Designing a nanobody against a 2-oxoacid:acceptor oxidoreductase

The target is a 2-oxoacid:acceptor oxidoreductase from Syntrophomonadaceae, and the sequence used may be just one domain of it.

Target sequence: MARGVVTFSSDRCKACGLCILFCPKQIMGFDKTSINILGYHPVSLVKPEDCNGCGICAVMCPDLVIEVGRE

Starting nanobody: QVQLQESGGGLVQPGGSLRLSCAASGSISSINLMGWYRQTPGNQRELVATIADNGTIAYADSLKGRFTISRENAENTVYLQMNSLKPEDTAIYYCKYQQLDSDYRLLAYWGQGTQVTVSS

Co-folded model of the target and the binder:
Amino acid sequence: MARGVVTFSSDRCKACGLCILFCPKQIMGFDKTSINILGYHPVSLVKPEDCNGCGICAVMCPDLVIEVGRE
Amino acid sequence: QVQLQESGGGLVQPGGSLRLSCAASGSISSINLMGWYRQTPGNQRELVATIADNGTIAYADSLKGRFTISRENAENTVYLQMNSLKPEDTAIYYCKYQQLDSDYRLLAYWGQGTQVTVSS
Repeated sequence: MARGVVTFSSDRCKACGLCILFCPKQIMGFDKTSINILGYHPVSLVKPEDCNGCGICAVMCPDLVIEVGRE
Repeated sequence: QVQLQESGGGLVQPGGSLRLSCAASGSISSINLMGWYRQTPGNQRELVATIADNGTIAYADSLKGRFTISRENAENTVYLQMNSLKPEDTAIYYCKYQQLDSDYRLLAYWGQGTQVTVSS
């Protein structure tokens, strides 16, 4: 079974929340423990083992934060 | 603390149209996603359409453009225009409201559902 692998360019994230809202597995969230260079808590993958690699998050992101691949 | 008020369902002949509406009230977040799912007996709820606070839309692949989602942000109300209805569209249609609250929690609320019946 192929799993999704997600890479974040976290310093581009403006915390719009679109990727979190549209994720069909609901496995994304904001990293409250960090603040990026823009002053936001950037998006992270909370449950990476459940990612199926669909890429919806990357499509929805207006700030080009997210790349999705498969192993 | 979010309440959903659905309306617009009912009985319609094949080829007819219905417009569903769903108004969200209460502790509304500026980062939210609204939309509809539908369910037939013995099956999982399936996505119909969703629209985010900024107007970004997603549709189920199978709907072929017969359904159109829109929203009025001032009223936190979402609309589903259903045209060219077929008997296979018969289902309970549920409004879903999803938001990120001030603590960045992802919260989801469902309506009670409205029956859409397309009789042959």

The target's site includes L18, I20, L21, F22, I56, V59 and M60 in helices, F30 in a strand, and G17, P24, Q26 and K32 in loops. Residues are numbered sequentially along each chain, without an antibody numbering scheme. Every structure and effect described here comes from a computer model's assessment of the interface, not from measurement.

1. What happens when the binder takes I31T, L33F, A58G and D103E together? In CDR1, I31 rests on target C16 and L21, and L33 on L21 and F22. A58 in CDR2 touches target F22, and D103 in CDR3 makes a backbone hydrogen bond to target K32. Predicted binding is weaker than for the starting design. The model cannot place the variant confidently, so no single replacement can be blamed.

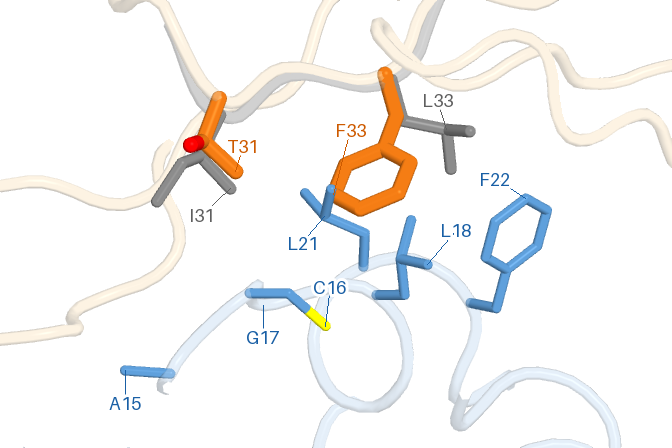
L33F and I31T laid onto the earlier pose near target C16, L21 and F22, with old side chains gray, new ones orange and target residues blue. These views use one predicted model apiece and draw its polar contacts as dashes; the text follows the consensus of the predictions, so the two can differ.

2. How does the binder fare with T56V, A58V, K96F and L100F? Its T56 lies against target F22 and M60, and A58 against F22. In CDR3, K96 grazes target Q26, while L100 contacts G17, I20 and F30. The result is a predicted loss, with no reliable pose. All four new side chains are hydrophobic, which suggests that oily character alone is not enough here.

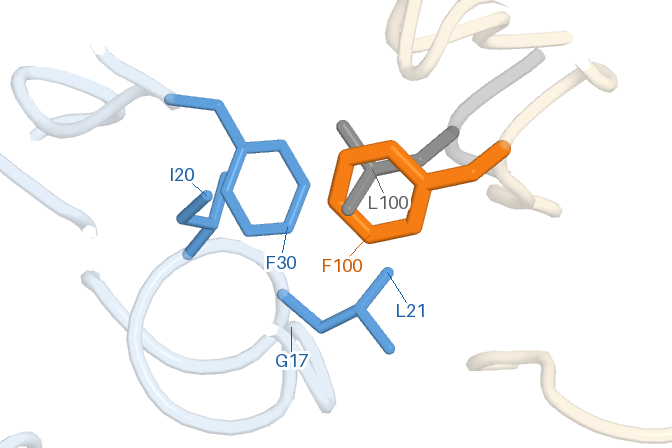
L100F beside target G17, I20, L21 and F30.

3. What follows from pairing L33A with A52Y? Binder L33 covers target L21 and F22, and A52 in CDR2 also meets F22. This design is less likely to bind, by the model. One side chain shrinks and the other grows beside the same target ring, but without a dependable pose their effects cannot be separated.

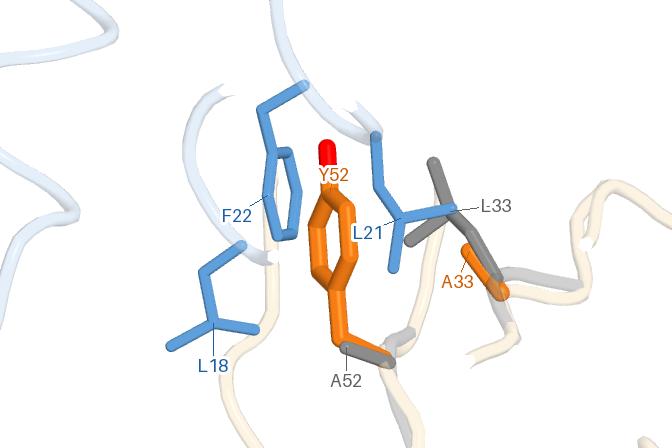
A52Y and L33A laid onto the earlier pose near target L18, L21 and F22.

4. And if A52Y comes with Y104D? Binder A52 touches target F22, while Y104 in CDR3 lies across F30, K32 and H41. Predicted binding is weaker. The binder's placement is uncertain, so contacts cannot show whether the added ring or the removed one is responsible.

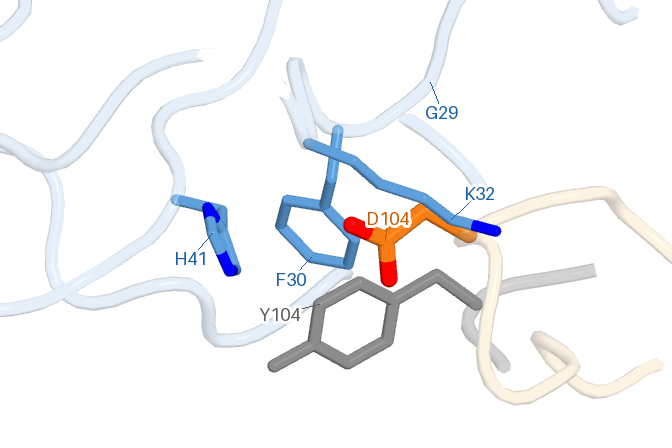
Y104D laid onto the earlier pose near target F30, K32 and H41.

5. What about A58W with Y104D? The binder's small A58 contacts only target F22, and Y104 contacts F30, K32 and H41. Predicted binding is about the same, and the starting design remains the best so far. W58 spans target F22, I56 and M60. D104 gives up H41 but stays against F30 and K32, forming a salt bridge with the lysine. Elsewhere, binder Q98 loses its hydrogen bond to the backbone of target L21, and L106 loses contact with I20. The gains and losses may cancel.

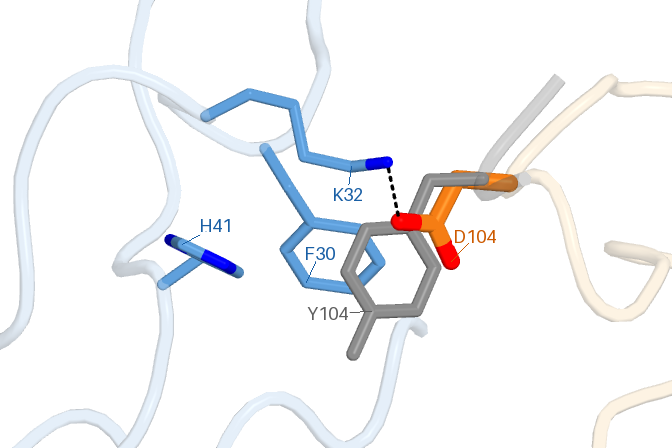
Y104D beside target F30, K32 and H41.

6. How do L33P, T56R, A58R and Y104D work as a set? Binder L33, T56 and A58 all touch target F22, with L33 also on L21 and T56 on M60. Y104 meets target F30, K32 and H41. The model predicts a loss and settles on no trustworthy pose. Two charged arginines may suit the hydrophobic patch poorly, and proline may distort CDR1, but neither idea is tested separately.

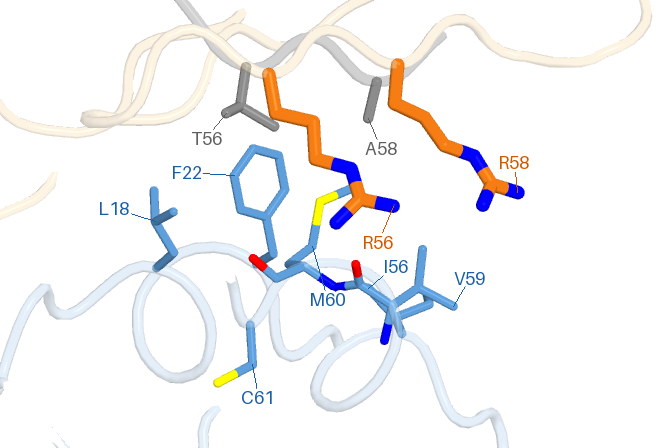
A58R and T56R laid onto the earlier pose near target L18, F22, I56, V59 and M60.

7. What is the effect of N54K, I57L, D103A and Y104V? In CDR2, N54 rests on target L18 and I57 brushes M60. In CDR3, D103 has its backbone hydrogen bond to target K32, and Y104 covers F30, K32 and H41. By the model, the variant is less likely to bind. Two loops change at once and the pose is uncertain, leaving the cause open.

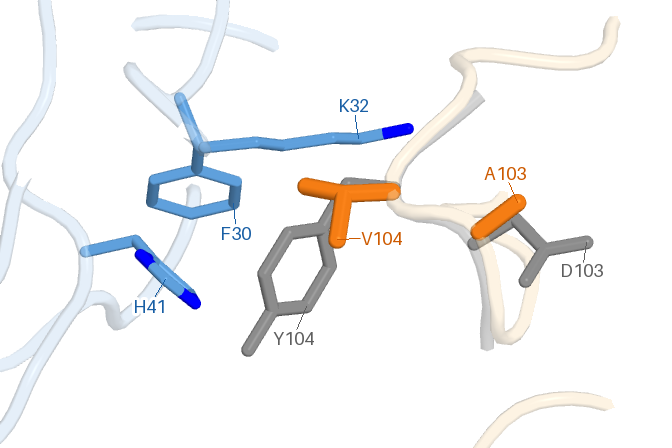
Y104V and D103A laid onto the earlier pose near target F30, K32 and H41.

8. What does L33A do by itself? The binder's leucine sits against target L21 and F22. Trimming it brings a predicted loss, and the model finds no convincing placement. In the starting design, the leucine probably supplies hydrophobic contact that a lone methyl group cannot replace.

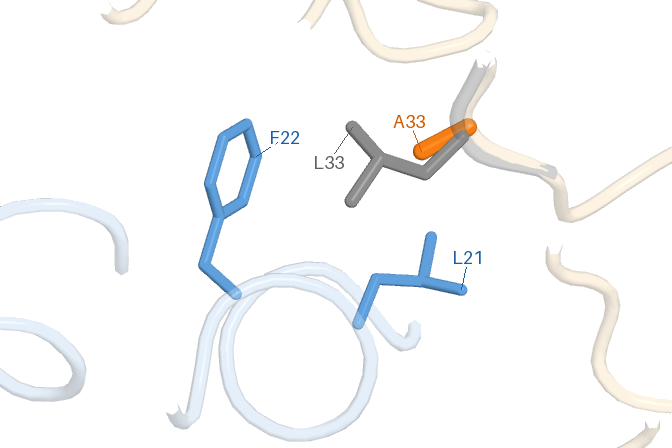
L33A laid onto the earlier pose near target L21 and F22.

9. Where does combining L33A, A58W, Q98M and Y104D lead? Binder L33 touches target L21 and F22, A58 touches F22, Q98 hydrogen-bonds to the backbone of L21, and Y104 meets F30, K32 and H41. Predicted binding is stronger, and this becomes the best design so far, with all four replacements carried forward. A33 and M98 contact target L21, W58 covers F22, I56 and M60, and D104 lies against F30 and forms a salt bridge with K32. Binder T50 gains contact with target F22, L100 with L21, and K96 hydrogen-bonds to Q26. Meanwhile binder I31 eases off L21, N54 off L18 and T56 off M60. Only L33A and Q98M distinguish this from design 5. Perhaps the smaller residue 33 becomes acceptable once W58 and M98 add hydrophobic contact.

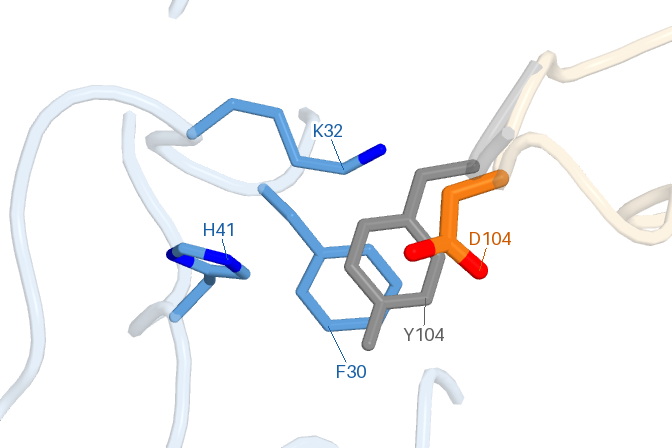
Y104D with target F30, K32 and H41.

10. From this new base, what do A52E and N54V do? Binder A52 touches target F22, and N54 now only skims L18. The predicted loss is large, with no reliable pose. A charged glutamate beside the nonpolar ring of F22 could be costly, although the valine may also contribute.

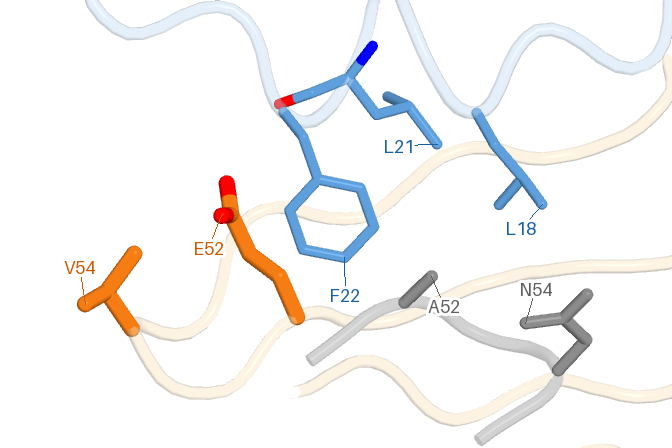
A52E and N54V near target L18, L21 and F22.

11. How does the design respond to N54Y and Q99V? Both old residues are marginal contacts, binder N54 with target L18 and Q99 in CDR3 with L21. Predicted binding is much weaker, and the model cannot position the binder with confidence. Such light contacts do not explain the drop; these residues may matter for the shape of their loops.

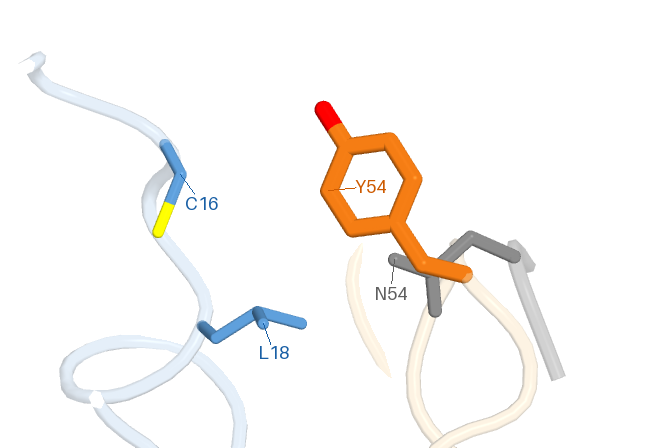
N54Y laid onto the earlier pose near target C16 and L18.

12. What comes of I31R alone? In the best design so far, binder I31 makes only a glancing contact with target L21. There is a predicted gain, and R31 is carried forward. The arginine itself just brushes target L21 and F30. Binder L100 gains contact with target G17, while A33 loses L21 and D103 loses its backbone hydrogen bond to K32. These changes offer no clear explanation, though a lightly contacting position may accommodate a long, charged side chain well.

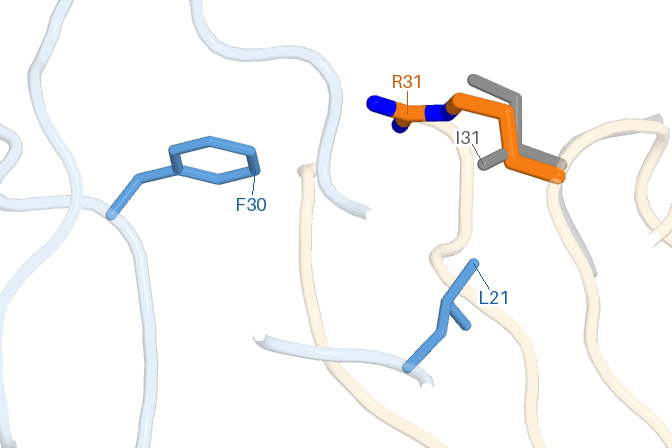
I31R near target L21 and F30.

13. What if D104Y restores the original tyrosine? Binder D104 lies against target F30 and K32 and forms a salt bridge with the latter. The design becomes less likely to bind, by the model, so D104 stays. Tyrosine touches both residues but cannot make the salt bridge. Binder R31 gains hydrogen bonds to the backbone of target A15 and C16, and D103 recovers its bond to K32, yet these do not compensate. This single replacement suggests that a negative charge near K32 is worth more here than an aromatic ring.

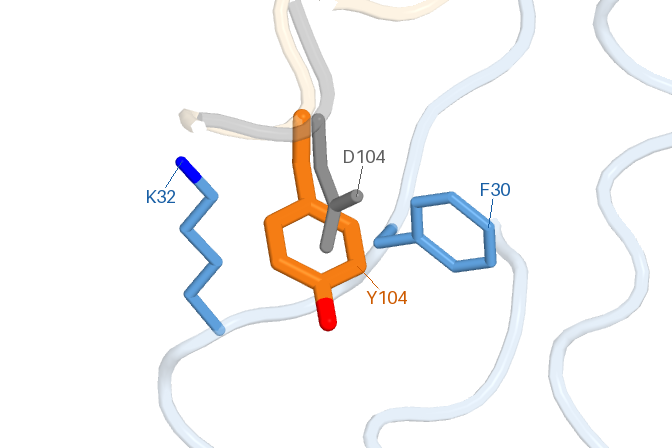
D104Y beside target F30 and K32.

14. How does A52Y behave on its own in the best design so far? The binder's alanine sets its methyl group against target F22. The model predicts a large loss and gives no dependable pose. The much bigger ring may be hard to accommodate with CDR2 as it stands, but there are no reliable contacts to confirm that.

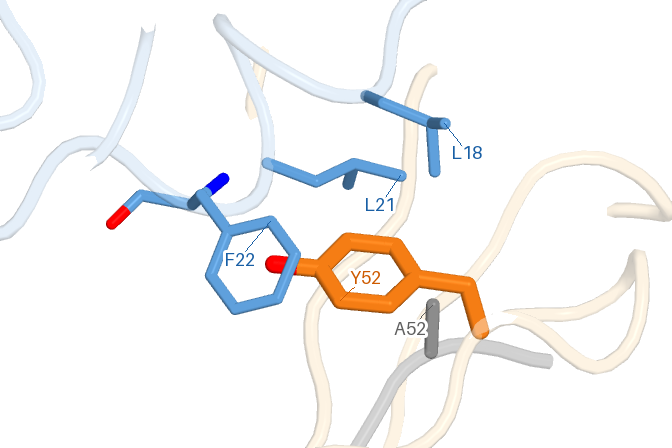
A52Y near target L18, L21 and F22.

15. What difference does D103E make? Binder D103 is now only in slight contact with target K32. Predicted binding hardly changes, and D103 is retained. Glutamate keeps the charge and the same faint contact, so its extra length seems to add nothing.

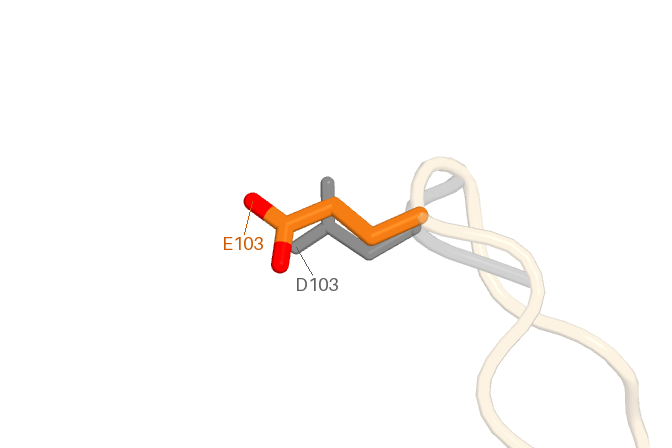
D103E, with no target residue close enough to be drawn.

16. What happens when A52Y is joined by N54E? Binder A52 touches target F22, and N54 grazes L18. Predicted binding is stronger, and both replacements enter the best design so far. Y52 spreads across target L18, L21 and F22, while E54 has no steady target contact. Binder T56 gains contact with target L18 and D103 regains its backbone hydrogen bond to K32, though M98 loses L21. This differs from design 14 only by N54E, so the glutamate changes how the tyrosine fares. It may favor a loop shape that lets the ring reach the hydrophobic patch, but the contacts do not show how. N54E is not tested alone.

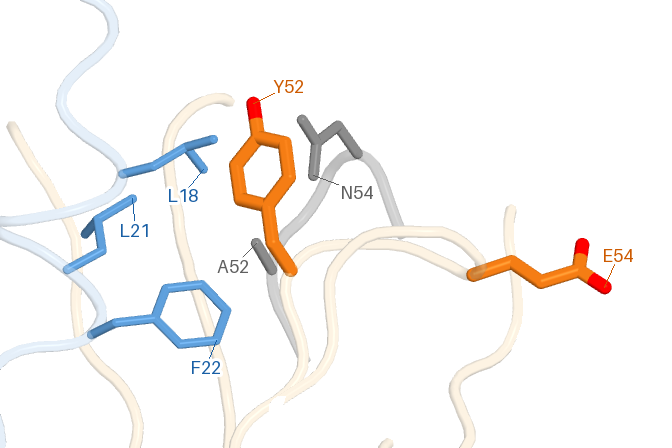
A52Y and N54E near target L18, L21 and F22.

17. What does D103E do in this setting? Binder D103 again makes a backbone hydrogen bond to target K32. The model sees essentially no change, and D103 stays. E103 makes the same bond, as might be expected when a contact relies on the backbone and the side chain keeps its charge.

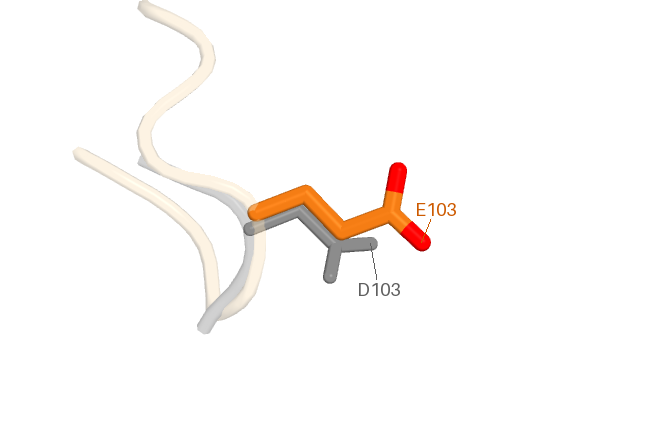
D103E, shown without target residues because none is close enough.

The best design overall is design 16, carrying I31R, L33A, A52Y, N54E, A58W, Q98M and Y104D. Its predicted binding is far stronger than the starting design's, and the model is confident in its interface.

Final nanobody: QVQLQESGGGLVQPGGSLRLSCAASGSISSRNAMGWYRQTPGNQRELVATIYDEGTIWYADSLKGRFTISRENAENTVYLQMNSLKPEDTAIYYCKYMQLDSDDRLLAYWGQGTQVTVSS

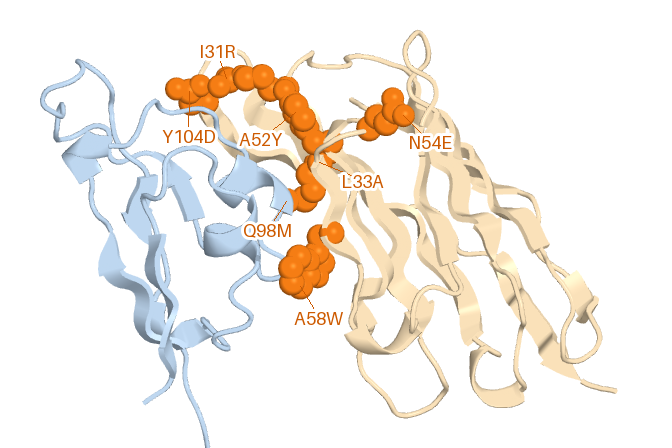
The whole final complex, with the target pale blue, the binder pale orange and side chains that differ from the start as orange spheres.

The predictions favor broad coverage of the target's hydrophobic patch by CDR2. Binder T50, Y52, T56 and W58 all meet target F22, with the tyrosine extending to L18 and L21 and the tryptophan to I56, V59 and M60. In CDR3, the favored design has leucines at 100, against target G17, L21 and F30, and at 106, against I20 and Q26. Binder K96 hydrogen-bonds to target Q26, and position 103 makes a backbone bond to K32 with either aspartate or glutamate. The model prefers aspartate to tyrosine at 104, beside target F30 and K32, and arginine to isoleucine at 31.

The predictions argue against taking Y52 without E54, or A33 without the replacements that accompany it. Designs with charged side chains at 52, 56 or 58, or with valine, tyrosine or lysine at 54, also fare worse in the model, though each carries other replacements that may share the blame.